Q: What surface does this minibinder cover on its target, a putative integron gene cassette protein from bacteria?

Target sequence: MPKIVVTPVFPILESVISRFYGQGALSPTRKHDDIWLEIEQSYELPDLRKILLELQALQSLDDNDLLNLWSKNSAYDFQAPIDARNFFKFFTRWIHSAVHVA

Starting binder: PDEELRELLRELKKDRRELFSEGSDLIEEFANGYATTPEESQEIFDELFDIFEEVEEEWLEEN

The two are predicted to dock like this:
Amino acid sequence: MPKIVVTPVFPILESVISRFYGQGALSPTRKHDDIWLEIEQSYELPDLRKILLELQALQSLDDNDLLNLWSKNSAYDFQAPIDARNFFKFFTRWIHSAVHVA
Amino acid sequence: PDEELRELLRELKKDRRELFSEGSDLIEEFANGYATTPEESQEIFDELFDIFEEVEEEWLEEN
């Protein structure tokens, strides 16, 4: 019964991606650092901690599953799965520092 | 390339947003500039990201 073992789920992170990278959220003048600052400012510390925990768990997904999680929630496309991985490395550090500064 | 990148990142960390936005661009430029294949570029990227983490941790300790 190995397929019954829990697959990681990311409800908070998917909500964050949909809210800030989803349809209607993007504009040509908004860069990632603008968006990341808005995310940091939109959540209280307990919720930022939950986001960080999901980002840390995300590191265990393979690159294709990571890209799929991004693509189903975002209007922004990466060209390759590794580009999504690299994006999440920097985003995780951003949220990590936001949690630990506060 | 490690020491050159570290020095550039330490200048950028005077502003957290510049460190993340321009620092990520620098790491990609360094990895692509030294690599001959996409696989080598990613290996170099991963090594340079460790340097980014070290510099960003310095920023965190200072703030």

A: It covers a helical face where the target's aromatic W36, F90 and W94 lie between acidic D33, D34 and E40 and basic K89 and R93. The binder's second helix brings R16 and R17 to the acids and F20 to the tryptophans. Its third helix sets F45, F49 and F52 against target F90, and D46, E56 and E57 against the basic residues. All structures and outcomes here are predictions, with no affinity measurements behind them. Each trial is compared with the parent sequence, the best design so far.

Q: Is predicted binding lower or higher after F20H/S24T/E56D?

A: Much lower. In the parent sequence, binder F20 rests against target W36, R93 and W94, S24 meets target F90, and E56 pairs with target R93. The variant cannot be placed reliably. Polar histidine may suit that aromatic patch poorly, but its effect is not isolated.

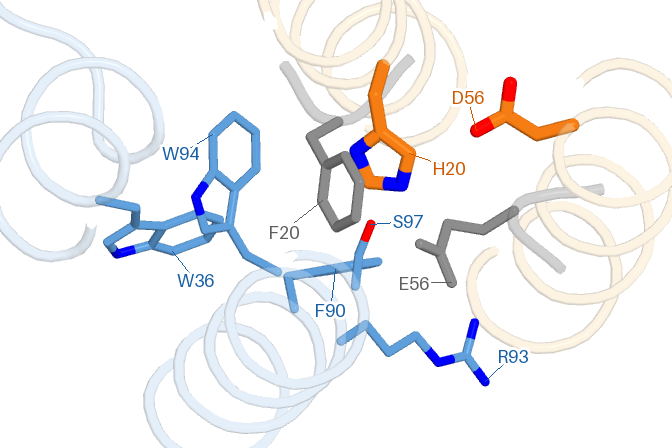
F20H and E56D near target W36, F90, R93, W94 and S97, with old side chains gray, new ones orange and target residues blue. In every panel, a dashed line is a polar contact in that particular model; a bond that most other predictions lack is treated as absent in the text.

Q: True or false: S21T/F45Y/F49I would cost the binder some predicted binding.

A: True, a great deal. Binder positions 45 and 49 still reach target N86 and K89 respectively, but both lose target F90. Binder T21 only grazes target D33, and E57 loses its salt bridge to target R93. Uncovering the F90 ring is a plausible cause.

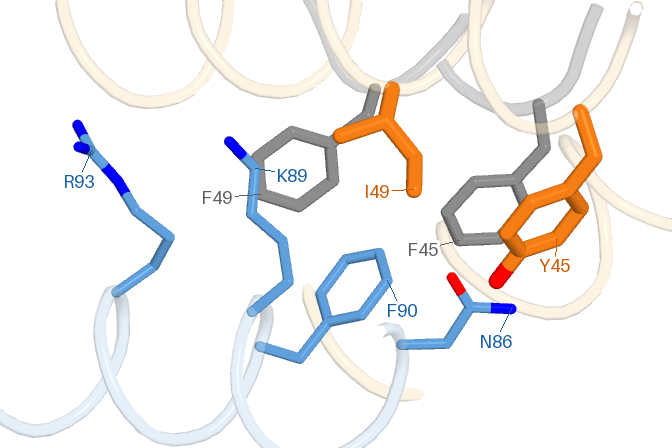
F49I and F45Y beside target N86, K89, F90 and R93.

Q: Claim: R16K/F20V is predicted to bind better than the parent sequence. Agree or disagree?

A: Disagree; it is predicted to bind far worse, with no dependable arrangement on the target. Binder R16 normally forms a salt bridge with target E40 and hydrogen bonds to target S97 and the W94 backbone. Lysine keeps the charge but lacks arginine's broad bonding group, and valine removes the ring at 20.

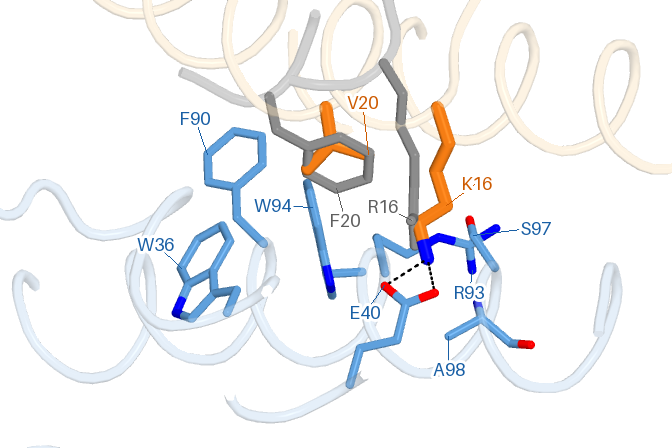
R16K and F20V among target W36, E40, R93, W94 and S97.

Q: Does R16H/S21V/E56D strengthen the binder's modelled hold?

A: No, modelled binding gets weaker. Binder H16 merely brushes target S97 and loses the links to E40 and W94. Binder V21 still meets target D33, and D56 keeps its bonds to target R93 and S97, so position 16 is the likeliest cause.

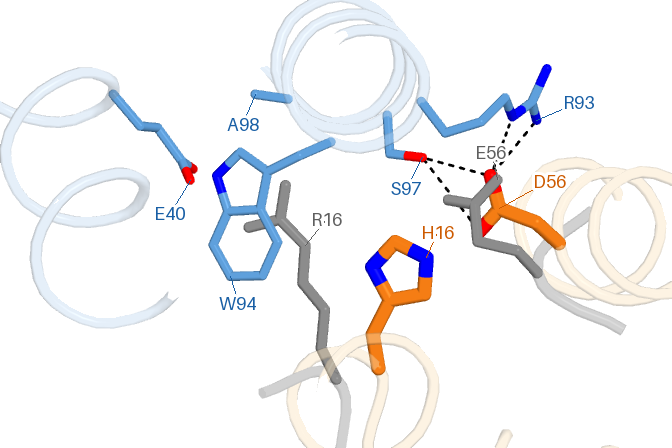
R16H and E56D with target E40, R93, W94 and S97.

Q: Is computed binding lower or higher after I27L/E43K?

A: Higher, so both mutations enter the parent sequence. Binder L27, on the second helix, lies against target F90 as isoleucine does, while position 43, on the third, has no lasting target contact before or after. Binder L60 even loses target H100 and V101. The contacts don't explain the gain.

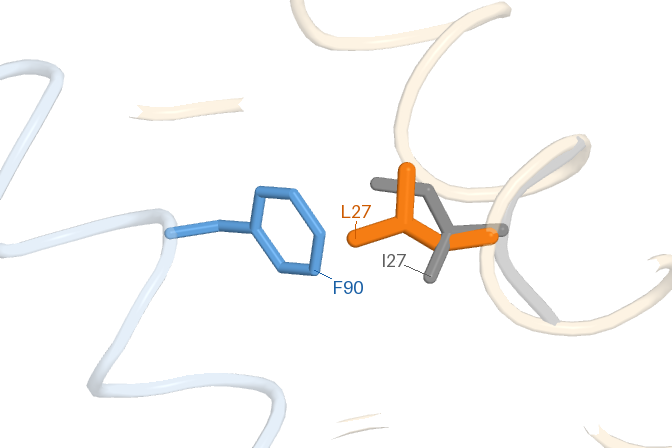
I27L beside target F90.

Q: True or false: R17Q/F52E/E53S would cost some predicted binding.

A: True; the loss is large, and the binder's placement becomes uncertain. Glutamine cannot reproduce binder R17's salt bridges to target D33 and D34. F52E puts a charge where a ring meets target F90, and E53S shortens a side chain lying along target R93. Any could contribute.

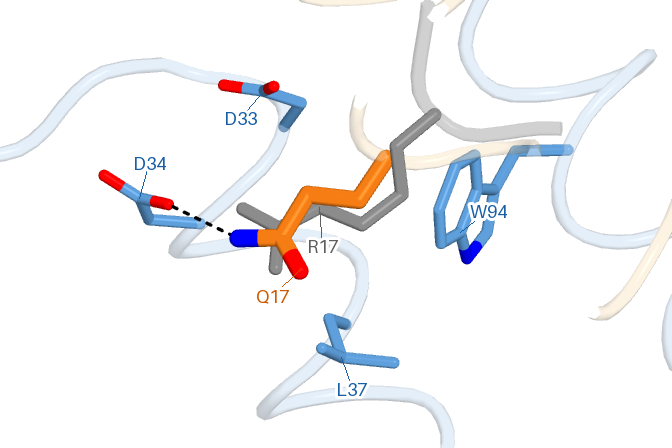
R17Q with target D33, D34, L37 and W94.

Q: Claim: R17K/F49Y/E53R is the better predicted binder. Agree or disagree?

A: Disagree; it comes out worse. Binder K17 keeps the salt bridge to target D34 but loses the one to D33, along with packing against L37 and W94. Binder Y49 stays on target K89 and F90. Binder R53 brings positive charge close to target R93, which loses its pairing with binder E57, so repulsion may contribute.

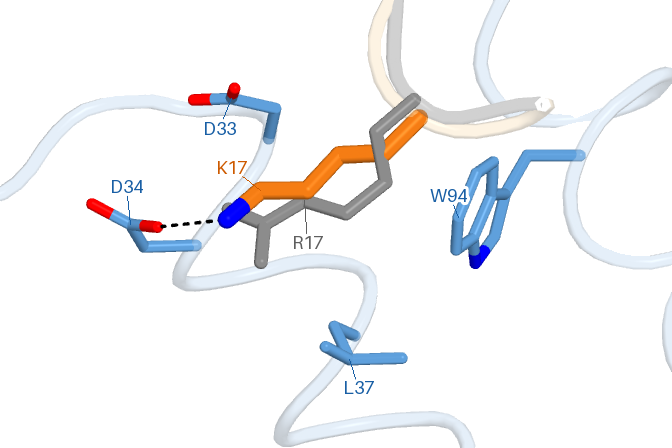
R17K beside target D33, D34, L37 and W94.

Q: Does R17F/F49Q/L60H strengthen the predicted hold?

A: No, it becomes far weaker, and no trustworthy complex emerges. The binder gives up a positive charge facing target D33 and D34, a ring against target F90, and a leucine touching target S97. Their separate costs are unknown.

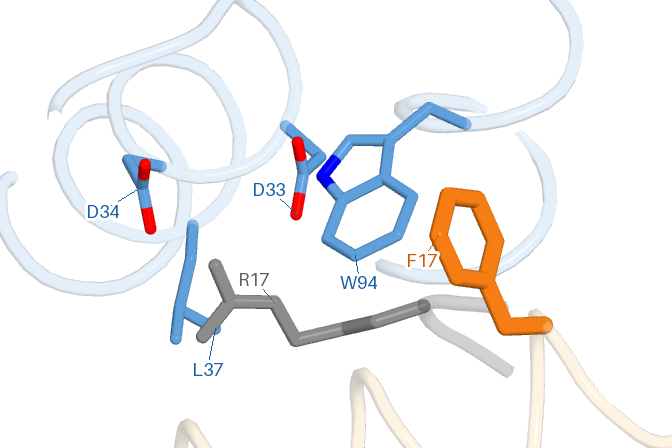
R17F laid onto the parent sequence's pose, near target D33, D34, L37 and W94.

Q: Is expected binding lower or higher after R16K/F49I/E57D?

A: Far lower, with no clear binding position. Charges are preserved, but shapes change: binder 16 faces target E40, 49 covers target F90, and 57 reaches target R93. This suggests that matching charge and hydrophobicity is not enough without the geometry.

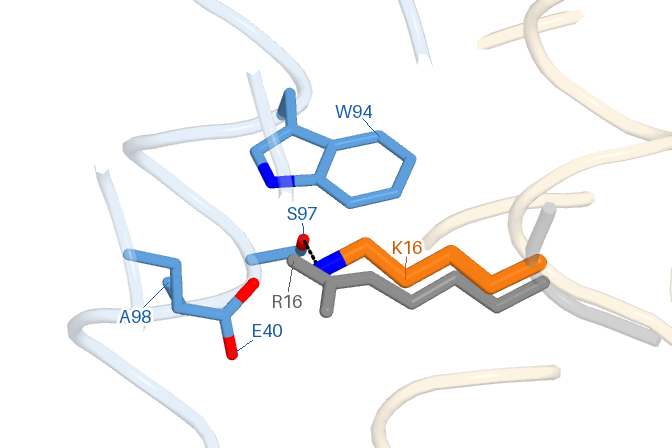
R16K with target E40, W94, S97 and A98.

Q: True or false: S21A/L48Y/F49Y would cost some modelled binding.

A: True, much is lost, and the new contacts cannot be read reliably. In the parent sequence, binder S21 touches target D33, F49 meets target K89, F90 and R93, and L48 has no consistent target partner. Extra bulk at 48 and 49 might disturb the third helix's packing.

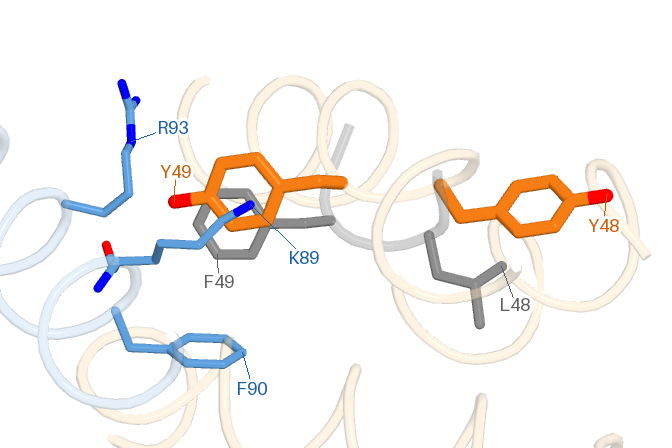
F49Y and L48Y overlaid on the parent sequence's pose, beside target K89, F90 and R93.

Q: Claim: R17G/F49Y/E56F improves predicted binding. Agree or disagree?

A: Disagree; predicted binding is worse. Glycine removes the binder's salt bridges to target D33 and D34, probably a real cost, and tends to destabilize helices. Binder Y49 keeps target K89 and F90 but loses R93. Binder F56 trades a salt bridge for packing against target R93 and S97, while binder E53 takes up pairing with R93.

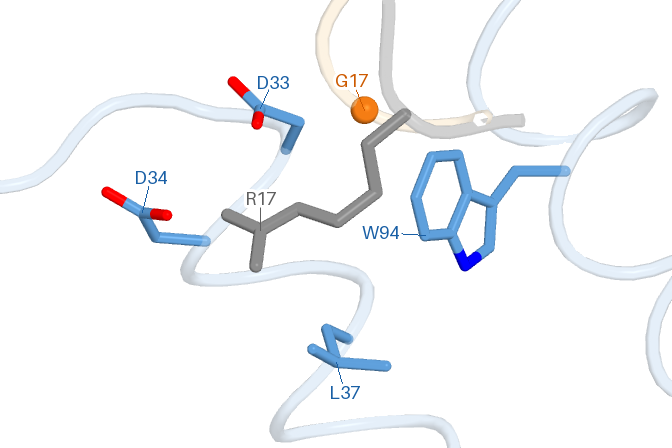
R17G near target D33, D34, L37 and W94.

Q: Does R17K/F20I/F52L strengthen the computed hold?

A: No, it weakens greatly, leaving no convincing pose. Besides changing binder R17 at the acidic patch, this replaces the rings facing target W36, W94 and F90. Smaller aliphatic side chains may cover those aromatic surfaces less well.

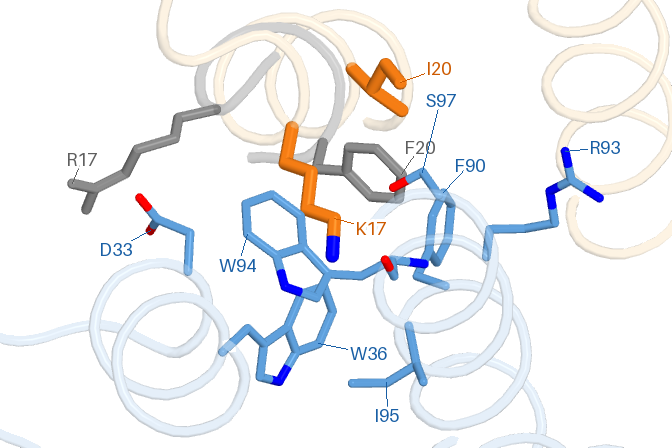
R17K and F20I laid onto the parent sequence's pose, near target D33, W36, F90, R93 and W94.

Q: Is predicted binding lower or higher after F45L/F49Q/N63L?

A: Much lower, and where the binder sits is unresolved. Binder F45 and F49 both lie against target F90 in the parent sequence, whereas N63, at the binder's tail, hardly reaches target V101. The missing rings seem the likelier explanation.

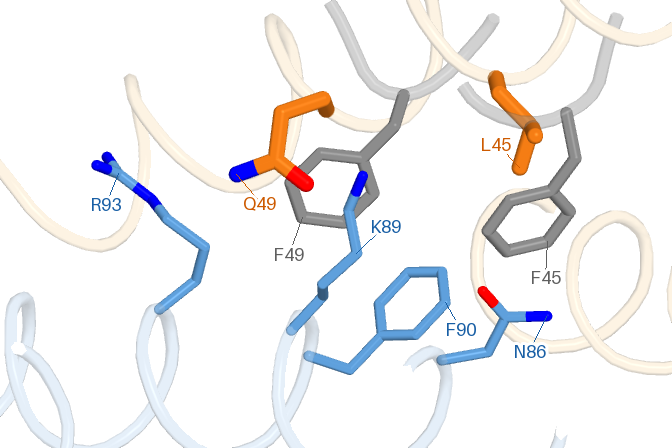
F49Q and F45L overlaid on the parent sequence's pose, with target N86, K89, F90 and R93.

Q: True or false: R16L/Q42F would cost some expected binding.

A: True, a lot, with no reliable complex to inspect. Leucine cannot supply binder R16's salt bridge to target E40. Binder Q42 touches target I82 and hydrogen bonds to target N86, a bond that a phenylalanine side chain cannot make.

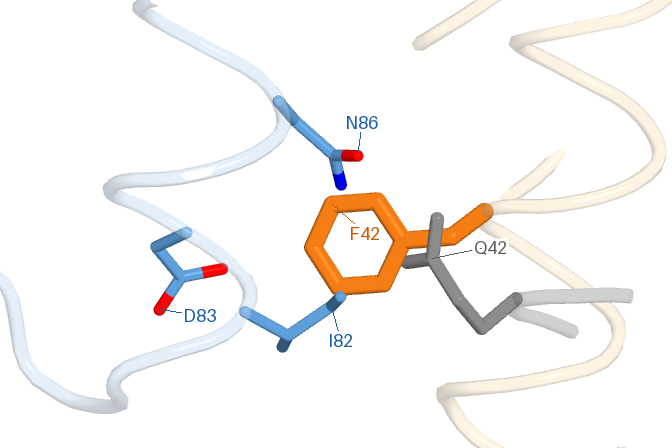
Q42F laid onto the parent sequence's pose, beside target I82, D83 and N86.

Q: Claim: S21A/G23A/E56F is predicted to bind better than the parent sequence. Agree or disagree?

A: Agree, it is predicted to bind better, and all three mutations carry forward. Binder A21 keeps target D33, and A23 gains packing against target F90; alanine also favors helices. Binder F56 spreads over target R93, H96 and S97, while binder E53 takes over the salt bridge to R93. Some contacts go, including binder L27's with target F90 and R17's with target W94. Broader packing may outweigh these losses, though no single mutation can be credited.

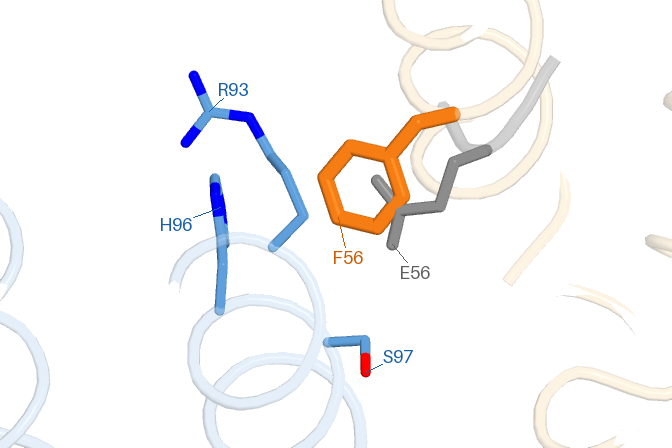
E56F with target R93, H96 and S97.

Q: Does F49Y/E53M strengthen the modelled hold?

A: No, it gets weaker. Binder Y49 retains its packing and adds a hydrogen bond to the backbone of target K89. Binder M53 still touches target R93 but cannot pair with its charge, which may be the greater effect.

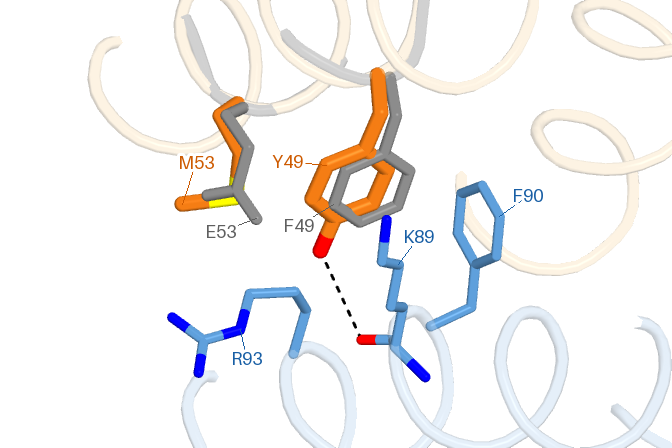
F49Y and E53M beside target K89, F90 and R93.

Q: Is predicted binding lower or higher after E18D/E53D?

A: Neither; it is essentially the same, so the parent sequence stays. Binder D53 keeps the salt bridge to target R93 despite being shorter, and position 18, on the second helix, makes no sustained target contact either way. Charge appears to matter more than length at 53.

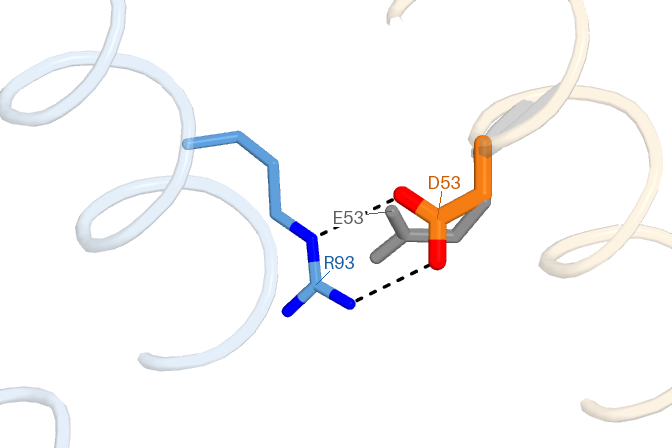
E53D beside target R93.

Q: True or false: F45I/F52V would cost some computed binding.

A: True; it falls sharply, and the variant has no well-defined placement. Binder F45 covers target N86 and F90, and F52 covers target F90 and R93. Smaller beta-branched residues probably fill that space poorly and may suit the helix less.

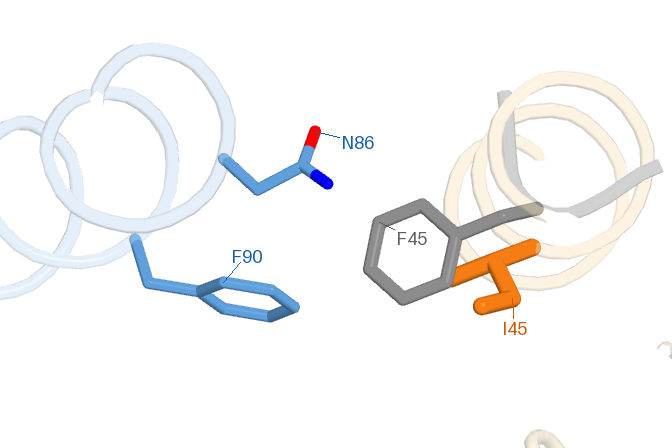
F45I overlaid on the parent sequence's pose, near target N86 and F90.

Q: Which design is best overall?

A: The one carrying S21A/G23A/I27L/E43K/E56F. It is predicted to bind far better than the start, and its interface is modelled with confidence.

Final binder: PDEELRELLRELKKDRRELFAEASDLLEEFANGYATTPEESQKIFDELFDIFEEVFEEWLEEN

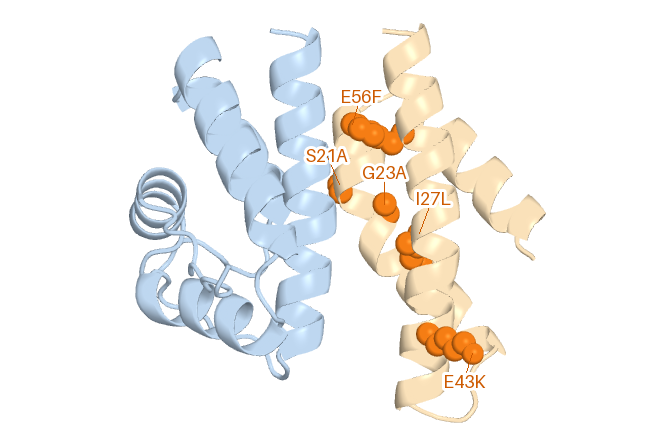
The final complex, with the target pale blue, the binder pale orange and side chains that differ from the start as orange spheres.

Q: What does this target want from a binder?

A: The predictions favor an aromatic center flanked by complementary charges, although the mutations come in groups, so each position's role is inferred. On the binder's second helix, they favor arginine at 16 for target E40, arginine at 17 for target D33 and D34, and phenylalanine at 20 for target W36 and W94. Alanines fit at 21 and 23.

On the third helix, they favor phenylalanines at 45, 49 and 52 around target F90, and an acid at 53, either glutamate or aspartate, for target R93. Phenylalanine at 56 fits against target R93, H96 and S97 when accompanied by the two alanines. Binder Q42 and D46 supply polar links to target N86 and K89, while W59 and L60 cover the area around target H100.

The predictions disfavor replacing either interface arginine, even with lysine, shrinking the central rings or making them polar, and placing positive charge beside target R93.